Client: The binder covers a mostly loop-built surface, edged by helix and strand, on a Chitinophaga PASTA domain-containing protein.

Target: MVRVYFNPDYTLASPMTNGEVKMENLQHIADVDASDLRTAFEICQNTDTPWTEQQEVNPEPAVAEGTRSIAPGDVLELDGEWYLVGANDFQKI

Starting minibinder: QPPVPFILNYFKSIAEDVAHGFISKANARKQLDKAKKYAKPVSKDEIKAFYKDLSKKQQKLLAFVVVGEDVDEDEAVDAMEDIVNSQ

Structure prediction before any mutation:
């Protein structure tokens, strides 16, 4: 189970900046039934159908009808570990 | 099979976000401009293969986000290559 968080300052696109993520500003938007971060990230990408409508996704009510894709600068949590989504990979924070 | 390069999935997702109205075109361009700073280089052949695998709707939306107008496949692919490989 991967927990998915929007970062309102998500325009930070790289772990290489060491940009501080303001954890108090993160908003939980969904739980995703996946066992790894790459799979969860791919599930959270819009297609012709909003990603929040997929069977693997349990979205918060506020975003259930659709929202933007998870992007670099957003955050994923898996097994108590927190990860910043980067441009090419994930960085533990 | 190796996965599609991370930056190309990002282009696709941004185009879909604009199509759904979840983000503005201006926001989409801002995201692309920031992402290119950190993207790994991708060959033109990989970009072309990725673009051809998109639906016609997705191609049109992506071209509109990347170039700012309707363009043919060759122009859209060139613009994406410039973004990805601009360092």
């Amino acid at each position: 189970m991967v927990r998915v968080y929007f970062n309102p300052d998500y325009t930070l696109a790289s772990p290489m900046t060491n940009g501080e993520v303001k954890m108090e500003n993160l908003q939980h938007i969904a739980d995703v039934d996946a066992s790894d971060l790459r799979t969860a990230f791919e599930i959270c990408q819009n297609t012709d159908t909003p990603w929040t409508e997929q069977q693997e996704v349990n979205p918060e009510p506020a975003v259930a009808e659709g929202t933007r894709s998870i992007a670099p600068g957003d955050v994923l949590e898996l097994d108590g570990e927190w990860y910043l989504v980067g441009a090419n990979d994930f960085q533990k924070i | 099979q190796p996965p599609v390069p991370f930056i190309l999935n990002y282009f696709k997702s941004i185009a879909e976000d604009v199509a759904h109205g979840f983000i503005s075109k201006a926001n989409a361009r801002k995201q692309l401009d920031k992402a290119k700073k950190y993207a790994k280089p991708v060959s033109k052949d990989e970009i072309k293969a990725f673009y051809k695998d998109l639906s016609k709707k997705q191609q049109k939306l992506l071209a509109f986000v990347v170039v700012g107008e309707d363009v043919d496949e060759d122009e859209a692919v060139d613009a994406m290559e410039d973004i990805v490989n601009s360092q």

Consultant: All structures and binding changes here are computed predictions, not measurements.

Client: Keep or drop binder swaps phenylalanine 6 to leucine, phenylalanine 22 to methionine and alanine 35 to histidine? The rings touch target Phe41 and Pro50 respectively; the alanine has no steady partner.

Consultant: Drop them; predicted binding suffers. No reliable arrangement emerges, perhaps because ring packing is lost.

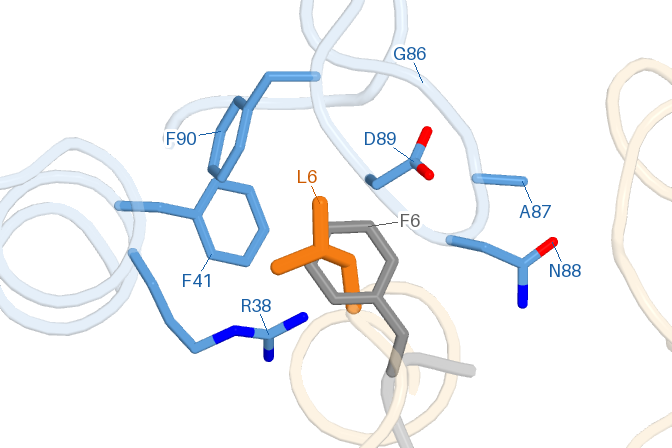
Phenylalanine 6 to leucine near target Arg38 and Phe41, with the old side chain gray, the new orange and the target blue. The close-ups each come from a single predicted structure, whose polar contacts are dashed; a bond that most other predictions lack is treated as absent in the text.

Client: What would you anticipate from serine 13 to aspartate and glutamate 16 to aspartate? The serine hydrogen-bonds target Gln45; the glutamate lies near target Asp48.

Consultant: A large predicted decline, with uncertain docking. Added negative charge may repel that aspartate.

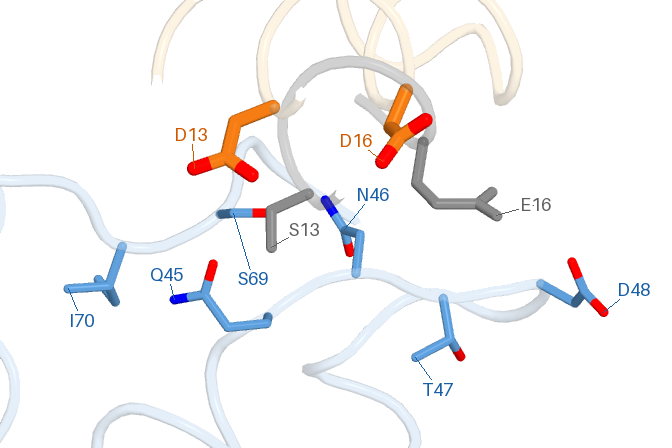
Serine 13 and glutamate 16 to aspartate, near target Gln45 and Asp48.

Client: Good or bad: serine 13 to glycine, glutamate 16 to valine and aspartate 53 to serine? Only the first two steadily contact the target, along Gln45 to Thr47.

Consultant: Bad, as modelled, with no clear placement. Glycine may loosen the binder's first helix.

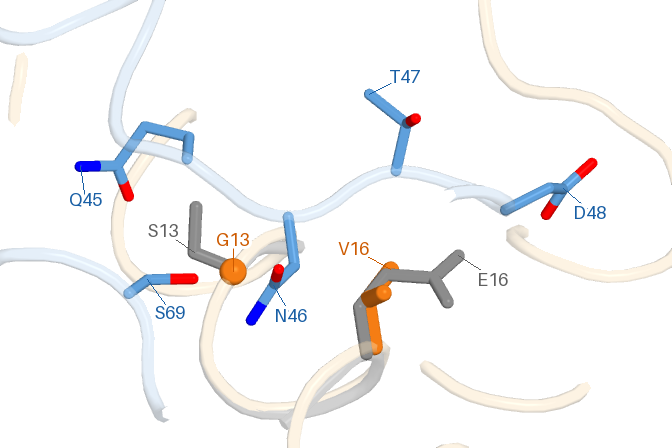
Serine 13 to glycine and glutamate 16 to valine, near target Gln45 and Thr47.

Client: Would you keep aspartate 17 to asparagine with lysine 57 to glutamate? The aspartate hydrogen-bonds target Asn46 and Ser69; the lysine grazes target Asp48.

Consultant: No; predicted binding suffers greatly and docking is unresolved. Weaker hydrogen bonds or new repulsion could be responsible.

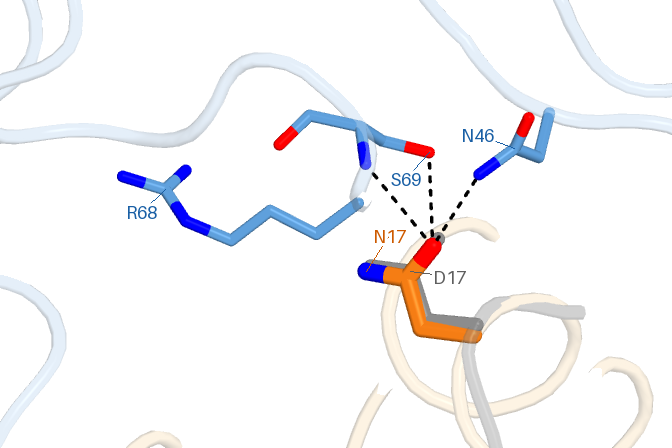
Aspartate 17 to asparagine near target Asn46, Arg68 and Ser69.

Client: What about phenylalanine 22 to leucine alone? This loop residue nestles among target Asn46, Pro50 and Gly66 through Arg68.

Consultant: A steep computed decline, without a dependable fit. The site probably needs a broad, flat ring.

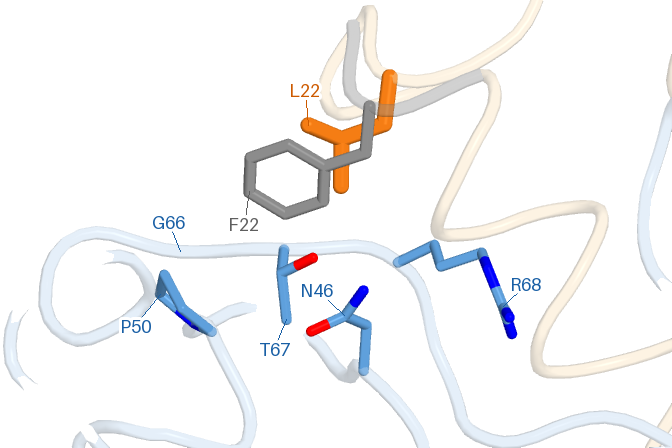
Phenylalanine 22 to leucine near target Pro50 and Arg68.

Client: Good or bad: tyrosine 10 to histidine and asparagine 27 to glutamate? The tyrosine rests on target Ala71 and Pro72; the asparagine lacks steady contact.

Consultant: Good, by prediction; this becomes the running best. Histidine keeps that packing, and binder Lys34 gains a hydrogen bond to target Pro72's backbone. A smaller ring may allow closer seating, though neither swap is isolated.

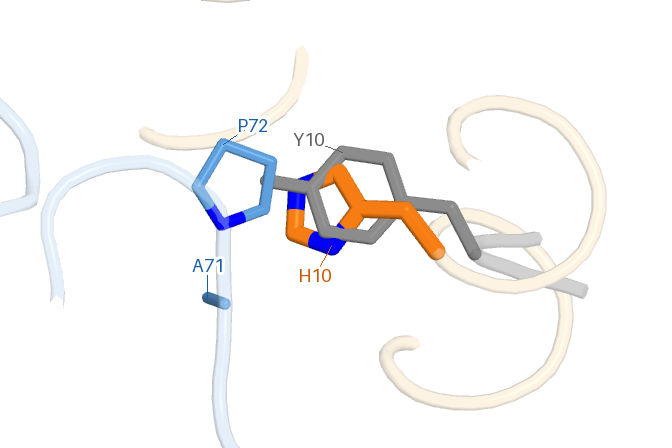
Tyrosine 10 to histidine near target Ala71 and Pro72.

Client: Keep or drop phenylalanine 6 to methionine, glutamate 16 to valine and glutamine 31 to arginine? Their target partners include Phe41, Thr47 and Tyr10, respectively.

Consultant: Keep them as the running best; predicted binding improves. Binder Met6 and Val16 retain most packing, Arg31 reaches target Arg68 despite their like charges, and binder His10 hydrogen-bonds target Gly86's backbone. Relieving repulsion from target Asp48 may contribute.

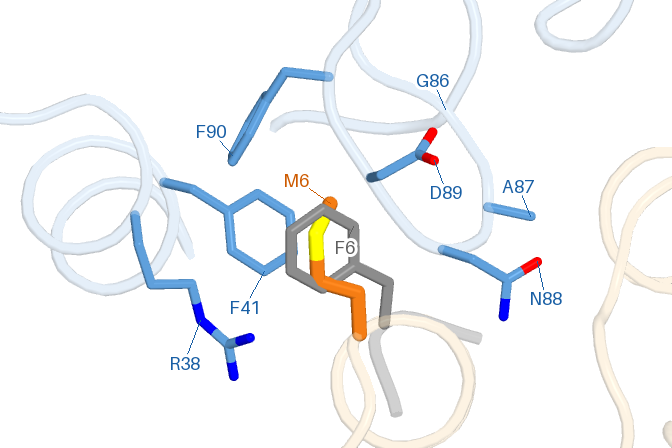
Phenylalanine 6 to methionine near target Phe41 and Phe90.

Client: What would you expect from valine 4 to tyrosine, isoleucine 7 to tyrosine and valine 16 to isoleucine? The first two bond through their backbones to target Arg38 and Ala87; the third touches target Asn46 and Thr47.

Consultant: A large predicted decline. Those contacts survive, but binder His10 loses target Gly86 and Ala87, suggesting that extra bulk shifts the helix.

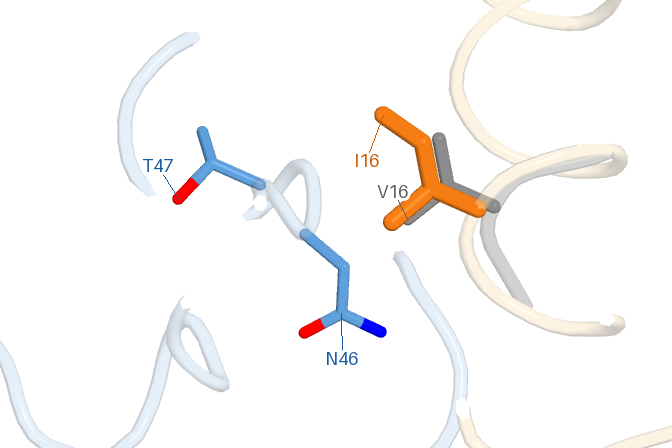
Valine 16 to isoleucine near target Asn46 and Thr47.

Client: Good or bad: valine 16 to tyrosine and arginine 31 to aspartate? The valine meets target Thr47, the arginine target Tyr10 and Arg68.

Consultant: Very bad, as computed. The new ring reaches target Asp48, while binder Asp31 only brushes target Tyr10. That lost packing may matter.

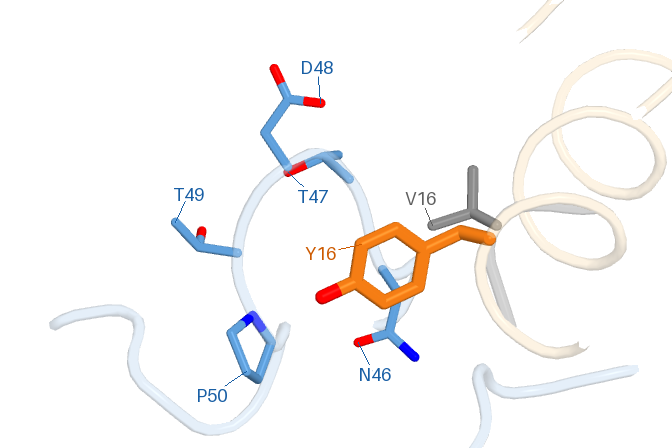
Valine 16 to tyrosine near target Asn46 through Pro50.

Client: Would you keep alanine 39 to valine, in a loop skimming target Ala87 and Asn88?

Consultant: Drop it; modelled binding suffers. Valine adds no packing, and binder Lys34 loses hydrogen bonds to the target backbone, possibly through a nudge to the second helix.

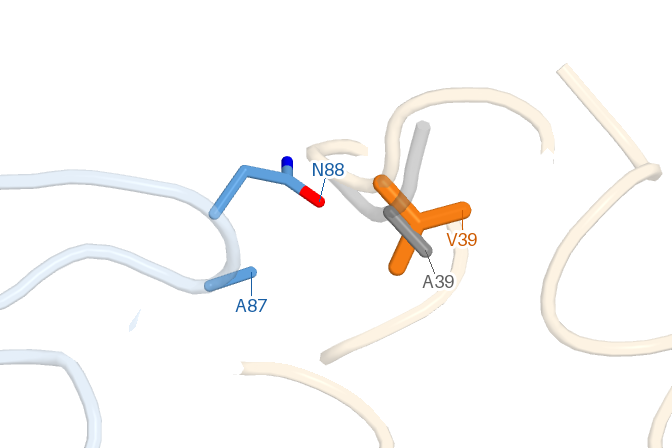
Alanine 39 to valine near target Ala87 and Asn88.

Client: What do you anticipate from valine 16 to tyrosine alone, against target Asn46 and Thr47?

Consultant: A predicted decline. Tyrosine reaches target Asp48 and seems to push binder His20 off that loop. The earlier pair fares worse, implicating binder Asp31 too.

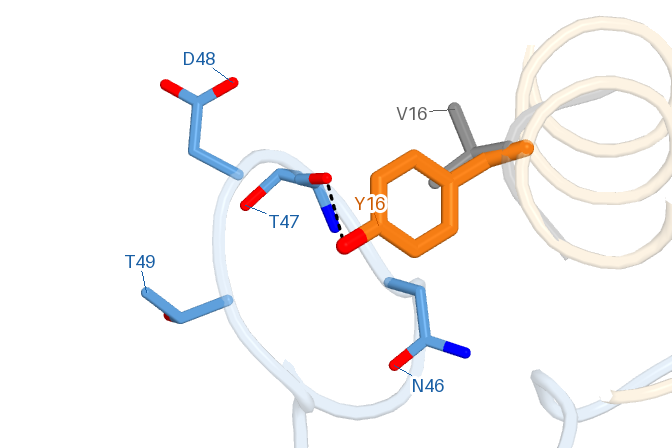
Valine 16 to tyrosine near target Thr47 and Asp48.

Client: Good or bad: histidine 20 to tyrosine? The histidine hydrogen-bonds target Thr47's backbone and touches target Asp48 and Pro50.

Consultant: Neither, by prediction, so it isn't carried forward. Tyrosine bonds more of the loop's backbone, but binder Phe22 loses target Pro50, perhaps cancelling the gain.

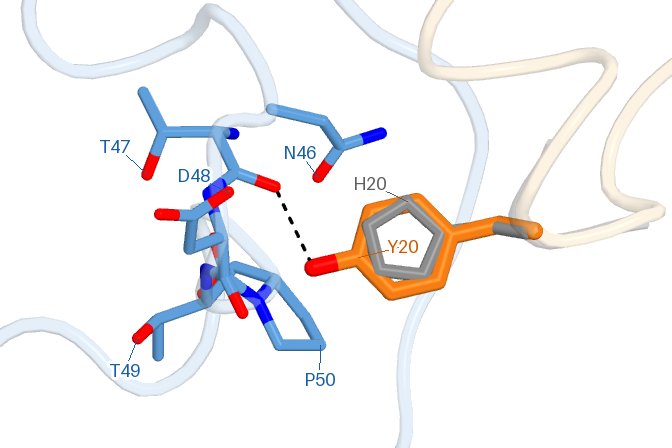
Histidine 20 to tyrosine near target Asn46 through Pro50.

Client: Keep or drop arginine 31 to methionine with lysine 40 to glycine? The arginine lies against target Tyr10 and Arg68; the lysine salt-bridges target Asp89.

Consultant: Drop them; predicted binding suffers badly. Methionine moves to target Leu12 and glycine forfeits the bridge; either loss could matter.

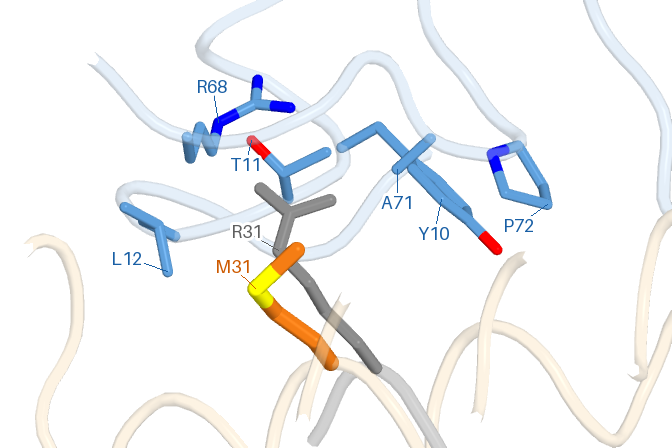
Arginine 31 to methionine near target Tyr10, Leu12 and Arg68.

Client: What follows from valine 16 to lysine with histidine 20 to tyrosine? Both old residues contact the target loop around Thr47.

Consultant: A computed decline, despite a new salt bridge to target Asp48. The tyrosine alone is neutral, so lysine probably suits this spot less than compact valine.

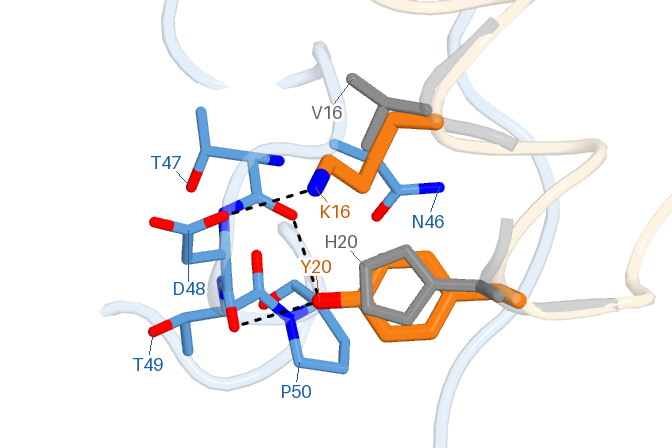
Valine 16 to lysine and histidine 20 to tyrosine, near target Asp48.

Client: Good or bad: isoleucine 23 to leucine, glutamate 27 to alanine and arginine 31 to lysine? Together, the originals cover target Tyr10 and Arg68.

Consultant: Bad, as modelled. No replacement holds a steady contact, which likely explains it.

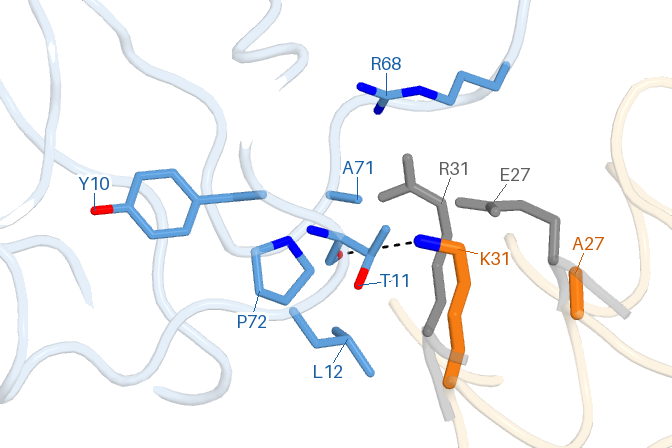
Glutamate 27 to alanine and arginine 31 to lysine, near target Tyr10 and Arg68.

Client: Would you keep methionine 6 to asparagine? The methionine tucks against target Arg38, Phe41 and Phe90.

Consultant: Drop it; predicted binding suffers. Asparagine makes only a backbone bond to target Ala87, and seems too short and polar for that aromatic patch.

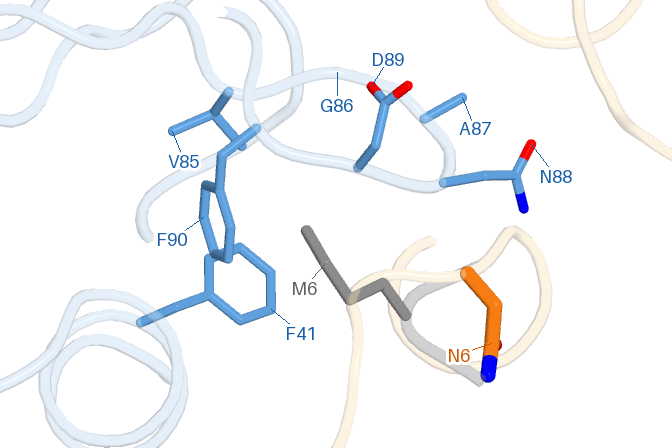
Methionine 6 to asparagine near target Phe41 and Ala87.

Client: And your expectation for methionine 6 to histidine, on the same patch?

Consultant: A large predicted decline. Histidine bonds to the backbone of target Ala87 and Asn88 but leaves the aromatic rings, again suggesting hydrophobic packing matters.

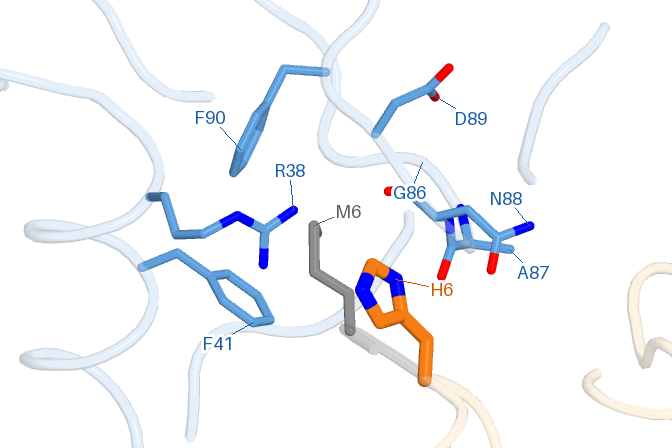
Methionine 6 to histidine near target Phe41, Ala87 and Asn88.

Client: Good or bad: lysine 37 to glutamate, on the second helix with no steady target contact?

Consultant: Good, by prediction; it becomes the running best. Glutamate has no steady partner either, while binder Met6 and Ile7 gain backbone bonds to target Asn88 and other contacts lapse. The contacts don't clearly explain the gain.

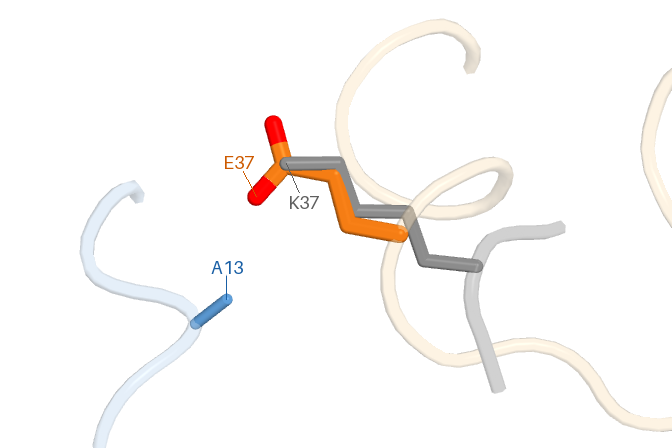
Lysine 37 to glutamate near target Ala13.

Client: Keep or drop lysine 34 to phenylalanine, phenylalanine 50 to glycine and lysine 57 to arginine? The first grazes target Tyr10, the second lacks steady target contact, and the third salt-bridges target Asp48.

Consultant: Drop them; expected binding suffers. The new ring packs broadly, but the bridge disappears, and glycine may destabilize the third helix.

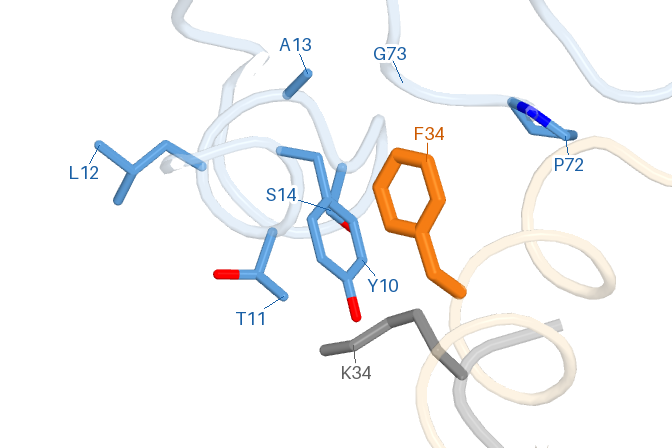
Lysine 34 to phenylalanine near target Tyr10 and Pro72.

Client: Which design is best overall?

Consultant: The one carrying binder Met6, His10, Val16, Glu27, Arg31 and Glu37, predicted to bind far better than the start: QPPVPMILNHFKSIAVDVAHGFISKAEARKRLDKAKEYAKPVSKDEIKAFYKDLSKKQQKLLAFVVVGEDVDEDEAVDAMEDIVNSQ

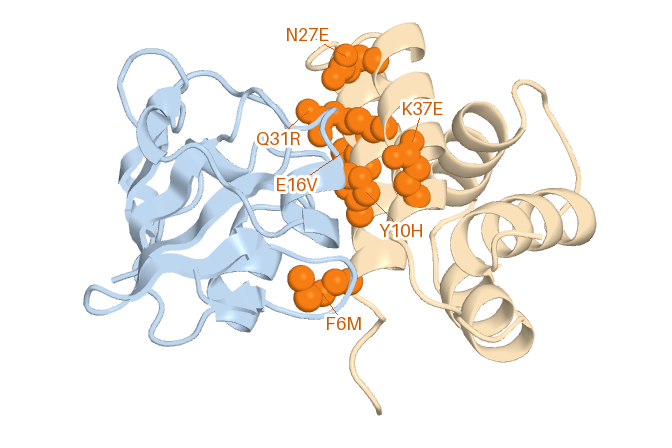
The final complex, target pale blue and binder pale orange, with changed side chains as orange spheres.

Client: What does this target want from a binder?

Consultant: The predictions favor a hydrophobic Met6 against target Phe41 and Phe90, an aromatic Phe22 against target Pro50 and Arg68, and a hydrogen-bonding Asp17 at target Asn46 and Ser69. Along the target's Thr47 loop, they favor compact valine at binder position 16 and histidine or tyrosine at 20. They also favor binder His10 on target Pro72, a long Arg31 across target Tyr10, and a positive Lys57 beside target Asp48, though support for these and binder Asp17 comes from combined swaps.

On the binder, they argue against polar residues at 6, leucine at 22, long or bulky residues at 16 and shorter ones at 31, and more tentatively against helical glycines and extra acid near target Asp48.